Design review: a nanobody against an IS110-like transposase domain

The site is the end of a helix and the loop that leaves it, on an IS110-like N-terminal domain-containing transposase from Bacillota. A binder has to satisfy exposed backbone and polar side chains here, cover scattered hydrophobic surface, and accommodate neighboring charges of both signs. All structures and outcomes below are computed, and none comes from an assay.

Target: MENIIYIGIDVHKESFSLCALHGTTGEIVGEARCASNVSLVKKFVEKLKTKYGEDIKIKAGYEAGCLGYSLHNLLEQNGIDCDILAPTTMYSSSKNKMVKNDRFDAKMIALNLANGTYKEVYVPEDINASLNMYSHT

Starting nanobody: QVQLVESGGGLVQPGGSLRLSCAASGFTFSLYGINWYRQVPGQGLEWVTSIGRLGFIKYADSVKGRFTVSRDNPKSTVSLQMNSLKPEDTGVYYCMAQDFSNSREQHWGQGTQVTVSS

Folding the sequences together gives this model.
């Protein structure tokens, strides 16, 4: 628990912005911008583990968008535990065209992960997703 | 057994106030972020406000300045003070505790009805 680092991933067209927060203090312990390649996220994680110990737990996340689950699945396949965060700005009403969407940057994503102030988008498994993954139904 | 129980809902006139409470049991409350959502008839679930385990607080634009969230870790409660209520605030209000160690297990309360009507 004290040994968790939270990594916010801000996904752009051809790049990732990364921000890592220490789970106990909430302080920034790493920032990077890299090409949109999971192997480069792994390098970022490995640098953190070199600095803070190989037994430190990593929790990554990014805000839901048009990419679906592909980044989540790739990160998990590469041993990086990852959550997809539901957008917190406003997509709630049939009259939602009055409000512009703002995406969170990497720091804000990391803050929400570390603080537990987000709603996770459930990533489907074959037997669960087709029936009940979304809130209904 | 993790449990969240919302209370304090009711019928109120426009411009009135209500104070909702979310009481938690069965887990170490101070380690969780607490999130308020509302279900508005004919619409999806809408995020309202959040108060983090490390002190991060945020509000939806539609409630900023009117709603205030606070937590009392010794009593394992979160309060939502709702002022200047409008008919569009009508809905079922839920609190949700986000497990920071296992993010796939979100704990939801049963909800409390808020109705803002003449």
């Amino acid at each position: 628990m004290e040994n968790i680092i939270y990594i916010g991933i801000d996904v752009h067209k051809e790049s990732f912005s990364l921000c890592a927060l220490h789970g106990t203090t909430g302080e920034i312990v790493g920032e990077a911008r890299c090409a949109s390649n999971v192997s480069l996220v792994k390098k970022f994680v490995e640098k953190l583990k070199t600095k803070y110990g190989e037994d430190i737990k990593i929790k990554a996340g990014y805000e839901a968008g048009c990419l679906g689950y592909s980044l989540h699945n790739l990160l998990e396949q590469n041993g990086i535990d990852c959550d997809i965060l539901a957008p917190t700005t406003m997509y709630s009403s049939s009259k939602n065209k009055m409000v512009k969407n703002d995406r969170f940057d990497a720091k804000m994503i990391a803050l929400n992960l570390a603080n537990g102030t987000y709603k996770e988008v459930y990533v489907p498994e074959d037997i669960n997703a087709s029936l009940n993954m979304y809130s209904h139904t | 057994q993790v449990q969240l129980v919302e209370s304090g809902g009711g019928l109120v006139q426009p411009g009135g106030s209500l104070r909702l409470s979310c009481a938690a049991s069965g887990f170490t409350f101070s380690l969780y972020g607490i999130n308020w959502y509302r279900q508005v008839p004919g619409q999806g679930l809408e995020w309202v406000t959040s108060i983090g385990r490390l002190g991060f607080i945020k509000y939806a634009d539609s409630v900023k300045g009117r709603f205030t969230v606070s937590r009392d870790n010794p009593k394992s409660t979160v309060s939502l003070q709702m002022n200047s209520l409008k008919p569009e605030d009508t809905g079922v209000y839920y609190c949700m505790a986000q497990d920071f160690s296992n993010s796939r297990e979100q704990h939801w309360g049963q909800g409390t009805q808020v109705t803002v009507s003449s």

Numbering is sequential along each chain, with no antibody scheme applied. The binder's CDR2 lies against the target helix around N115, while CDR3 and the framework cover the loop from G116 to E120. Each candidate makes one swap in the incumbent, the best design so far.

K58N changes a CDR2 lysine that hydrogen-bonds to target N112 and the backbone of T117. Its predicted effect on binding is strongly unfavorable. No reliable pose emerges, and asparagine is probably too short to span those partners.

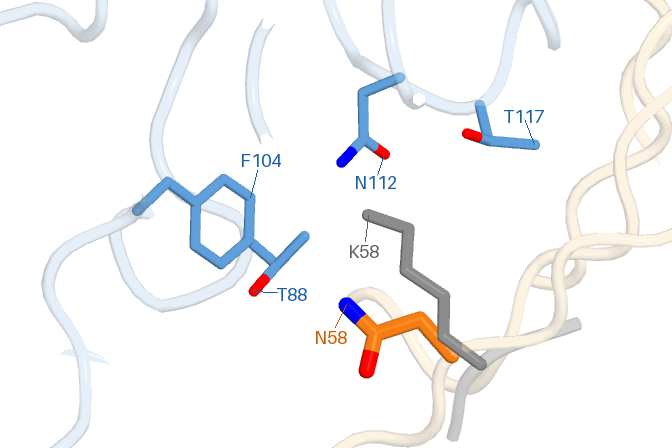
K58N near target T88, F104, N112 and T117, with the old side chain gray, the new one orange and target residues blue. Dashes in these pictures mark polar contacts in a single prediction; the description keeps to bonds found in a majority of the models.

N102D puts a charge on a CDR3 residue with no lasting target contact. Against the incumbent, predicted binding is about equivalent. Aspartate finds no steady partner either, which may explain the indifference, and the swap is not kept.

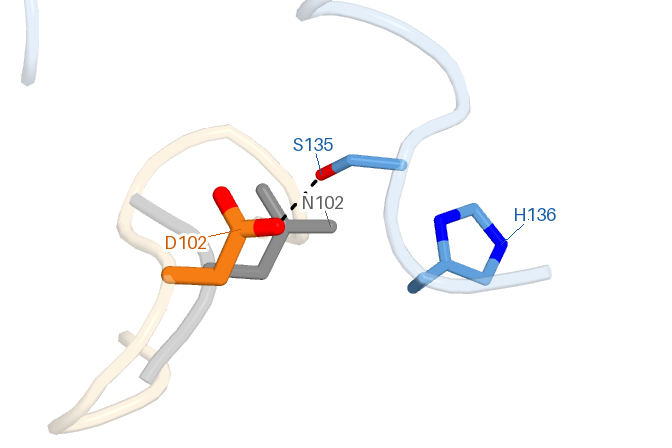
N102D with target S135 and H136.

L54T replaces a CDR2 leucine that rests on target A114 and N115 and bonds to N115 through its backbone. The variant is predicted to be much the weaker binder. Its placement becomes uncertain; a shorter, branched threonine plausibly covers less of the helix end and disturbs the loop.

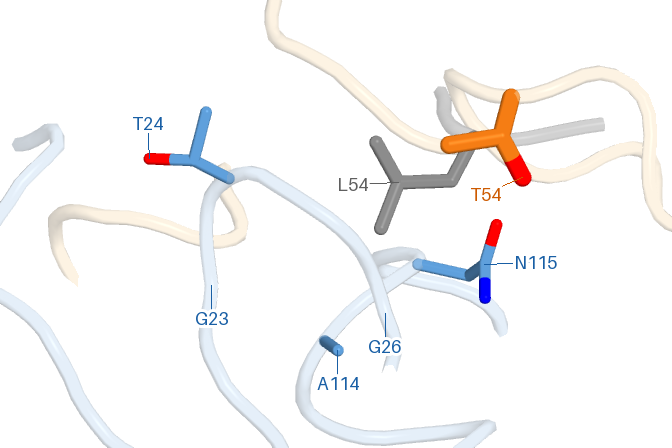
L54T overlaid on the earlier pose, near target G23, A114 and N115.

R53T alters a CDR2 arginine that hydrogen-bonds to the backbones of target G23 and A114, and meets N115 through packing and a main-chain bond. The modelled effect is heavily unfavorable. The complex has no dependable geometry, likely because threonine cannot reach the carbonyls that arginine bridges.

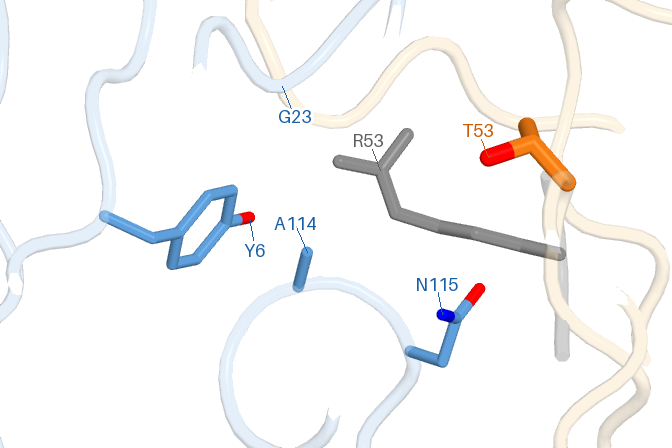
R53T with target Y6, G23, A114 and N115.

K58R revisits the lysine bonded to target N112 and T117. Compared with the incumbent, predicted binding is stronger. Arginine keeps both bonds, adds one to T88 and lies against F104. It retains length and charge, and its broad guanidinium probably serves more partners. K58R becomes the incumbent.

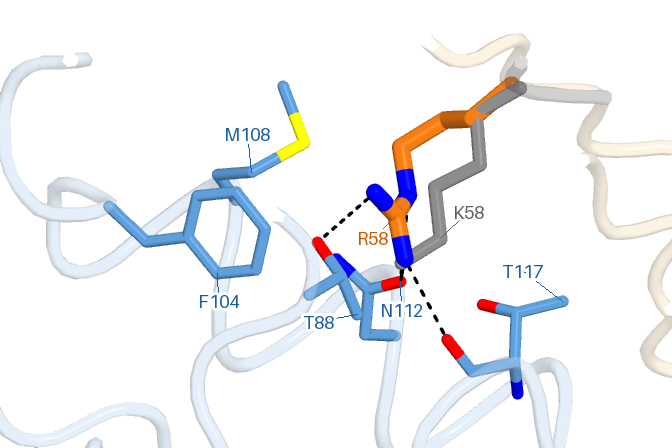
K58R with target T88, F104, M108, N112 and T117.

G52N adds a side chain to a CDR2 glycine that only grazes target N115 and T117. This variant is expected to be a far weaker binder. It settles into no convincing pose, suggesting that the glycine provides clearance or a backbone shape the loop needs.

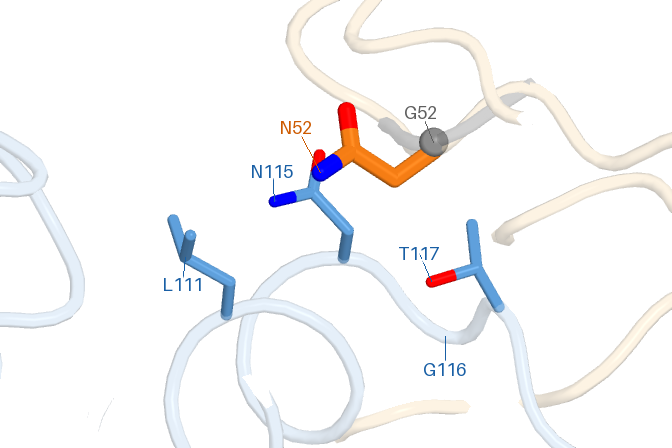
G52N overlaid on the earlier pose, near target L111, N115, G116 and T117.

R58Y exchanges the arginine that contacts target T88, F104, N112 and T117. The computed effect on binding is sharply unfavorable. No trustworthy arrangement is found. Taken with asparagine, tyrosine suggests that hydrogen-bonding ability alone is insufficient, and that this position wants a long, flexible cation.

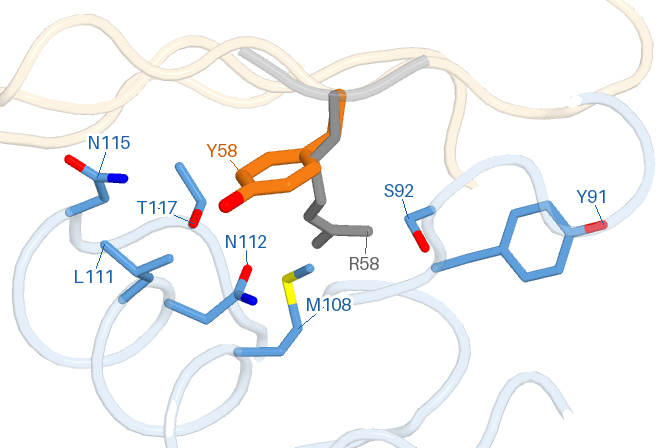
R58Y among target M108, L111, N112, N115 and T117.

G52R returns to the glycine beside target N115 and T117. Set against the incumbent, predicted binding is far weaker. The pose is again unresolved. Two quite different side chains now fare alike, which points to limited space or backbone strain more than to charge.

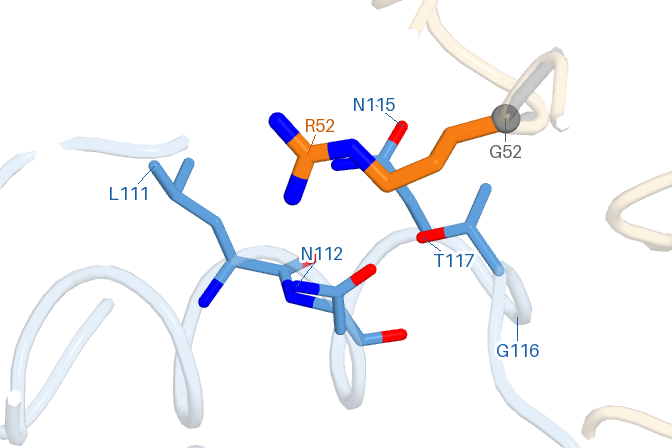
G52R overlaid on the earlier pose, near target L111, N112, N115, G116 and T117.

S103W enlarges a CDR3 serine that bonded to target K59 and D83 at the start but only brushes K59 in the incumbent. The variant is modelled as a roughly equal binder. Tryptophan makes no stable contact, so it probably stays outside the interface. Binder G33 gains a main-chain bond to target N115 without evident benefit, and serine stays.

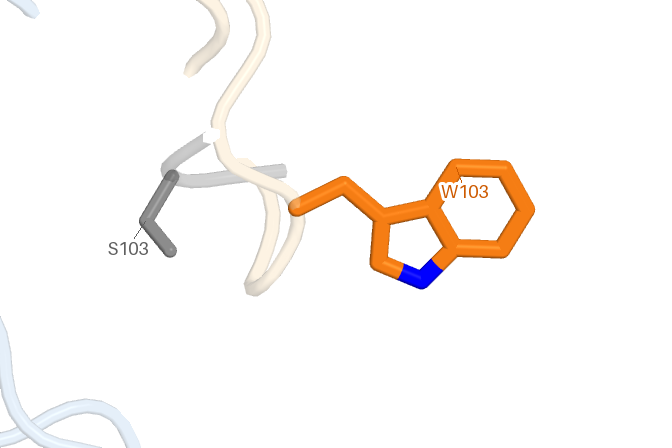
S103W with the old binder overlaid on the new pose and no target residue close enough to draw.

Q98E acidifies a CDR3 glutamine that lies on target G116 and Y118. The predicted effect is strongly unfavorable. The binder cannot be placed with confidence. Since the shape hardly changes, charge is the likely cause, with target E120 and backbone carbonyls nearby.

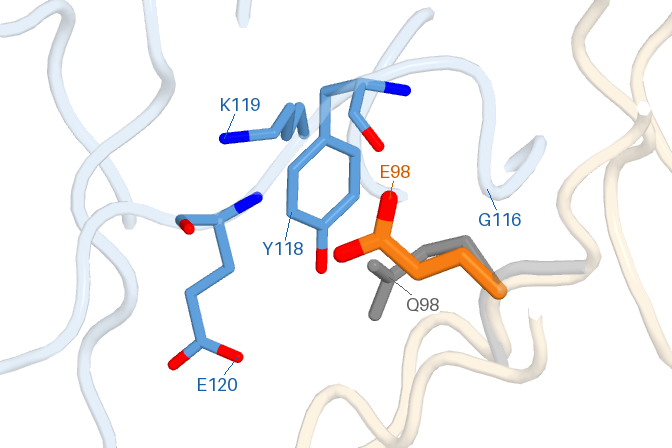
Q98E overlaid on the earlier pose, near target G116, Y118, K119 and E120.

S50T adds a methyl group to a CDR2 serine that sits against target T117. Relative to the incumbent, computed binding is much weaker. No reliable complex forms in the model, so the fit here may be too close for even that addition.

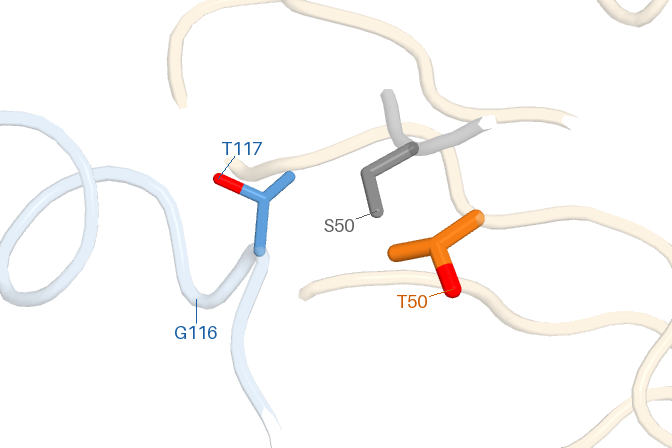
S50T with target G116 and T117.

G33S changes a CDR1 glycine in slight contact with target N115 and G116. The variant is predicted to be the weaker binder. Serine hydrogen-bonds to the G116 backbone, but the pose shifts. Binder R53, L54 and F100 gain contacts, while N35 loses its hold on target G116 and T117, and Y37 leaves K119. The new bond apparently costs more in overall seating than it returns.

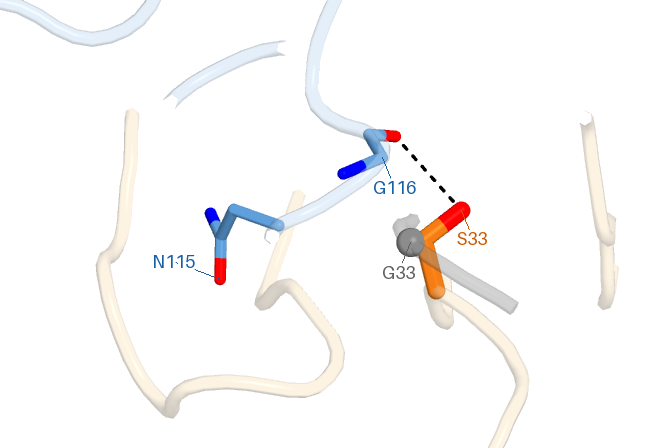
G33S with target N115 and G116.

S50Q lengthens the serine next to target T117. Its modelled effect on binding is heavily unfavorable. As with threonine, the pose is uncertain, consistent with room for only a very small side chain.

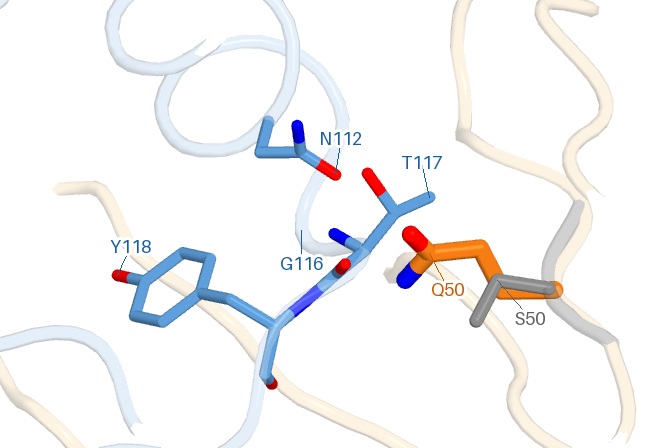
S50Q overlaid on the earlier pose, near target N112, G116, T117 and Y118.

Q98R gives a positive charge to the glutamine resting on target G116 and Y118. Against the incumbent, predicted binding is stronger. Arginine preserves that packing, hydrogen-bonds to the Y118 backbone and forms a salt bridge with E120, while binder Q106 comes to rest on target K119. The contrast with glutamate supports charge complementarity as the reason. The incumbent is now K58R/Q98R.

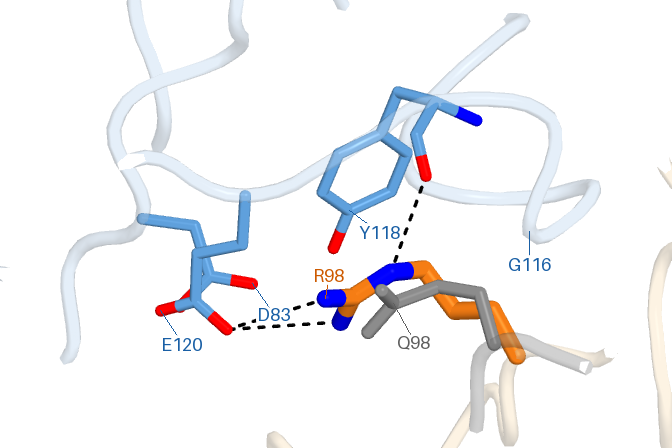
Q98R with target D83, G116, Y118 and E120.

G55R replaces a CDR2 glycine at the fringe of target N115. The variant is expected to bind about as well as the incumbent. Arginine also just skims N115 and probably points into solvent. A new contact between binder A60 and target M90 brings no clear gain, and the swap is dropped.

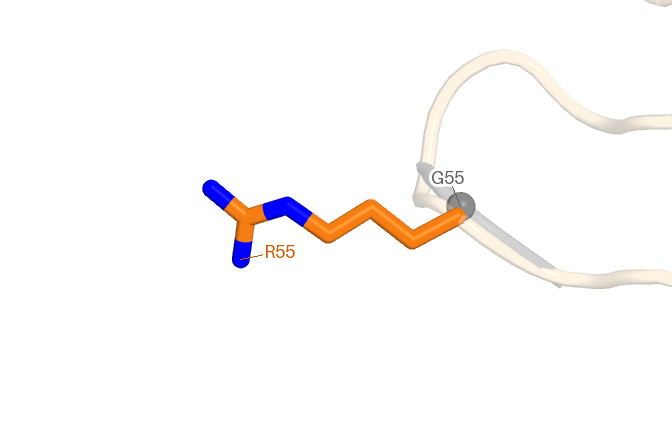
G55R, with no target residue close enough to draw.

R98W replaces the arginine that engages target G116, Y118 and E120. The computed effect is sharply unfavorable. No credible pose remains. Tryptophan forfeits the salt bridge, but neutral glutamine was tolerated, so the rigid bulk of the ring probably matters too.

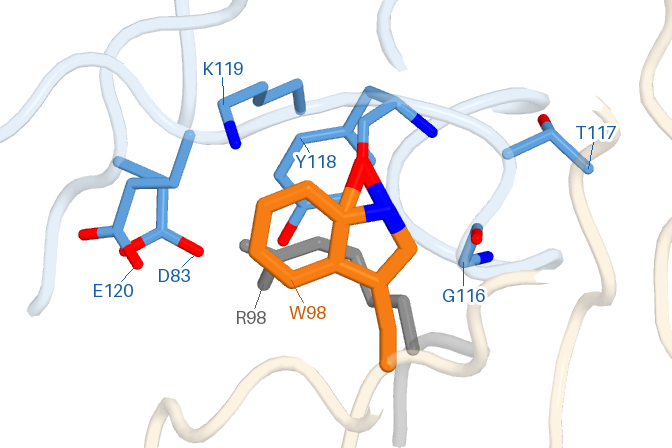
R98W overlaid on the earlier pose, near target D83, G116, Y118 and E120.

F100Y adds a hydroxyl to a CDR3 phenylalanine that lies on target M1 and I4 and bonds to Y6 through its backbone. Compared with the incumbent, predicted binding is stronger. Tyrosine keeps those contacts, packs against E2 and hydrogen-bonds to its backbone; binder S101 also gains a backbone bond to target K59. The hydroxyl likely anchors the ring at the polar rim of a hydrophobic patch. The swap is kept.

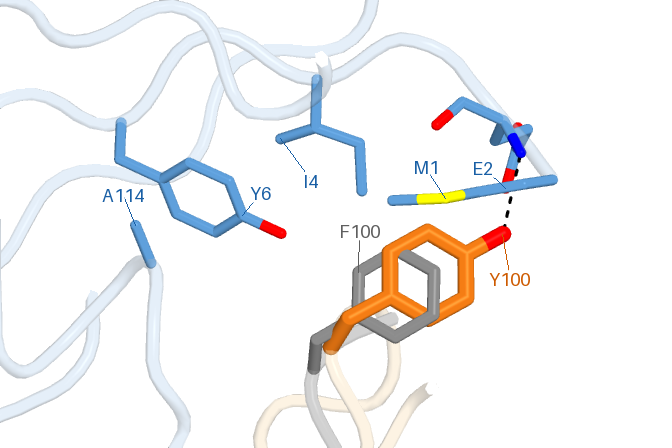
F100Y with target M1, E2, I4, Y6 and A114.

The best design overall is K58R/Q98R/F100Y, predicted to bind far better than the start and with a confidently modelled interface.

Final nanobody: QVQLVESGGGLVQPGGSLRLSCAASGFTFSLYGINWYRQVPGQGLEWVTSIGRLGFIRYADSVKGRFTVSRDNPKSTVSLQMNSLKPEDTGVYYCMARDYSNSREQHWGQGTQVTVSS

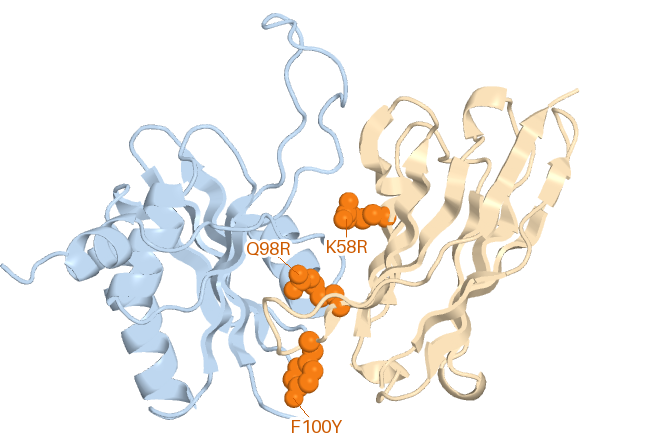
The final complex, with the target pale blue, the binder pale orange and the changed side chains as orange spheres.

The predictions favor a binder that grips the target's helix end and the backbone just beyond it. Binder R53 supplies long-range hydrogen bonds to target G23 and A114, L54 covers N115, and arginine at 58 reaches N112 and T117, although its contacts with T88 and F104 do not persist in the final model. Position 98 favors arginine, which finally pairs with target D83 and E120 despite the nearby like charge of K59. Position 100 favors an aromatic ring with a hydroxyl over the target's N terminus. Binder N35, F56 and the Y37, M96 and W108 cluster around target K119 also carry the modelled interface, but were never varied.

The predictions argue for keeping binder positions 33, 50 and 52 as small as they are, and against threonine at 53 or 54, short or aromatic residues at 58, and acid or a bulky ring at 98. The swaps tried at 55, 102 and 103 make little predicted difference.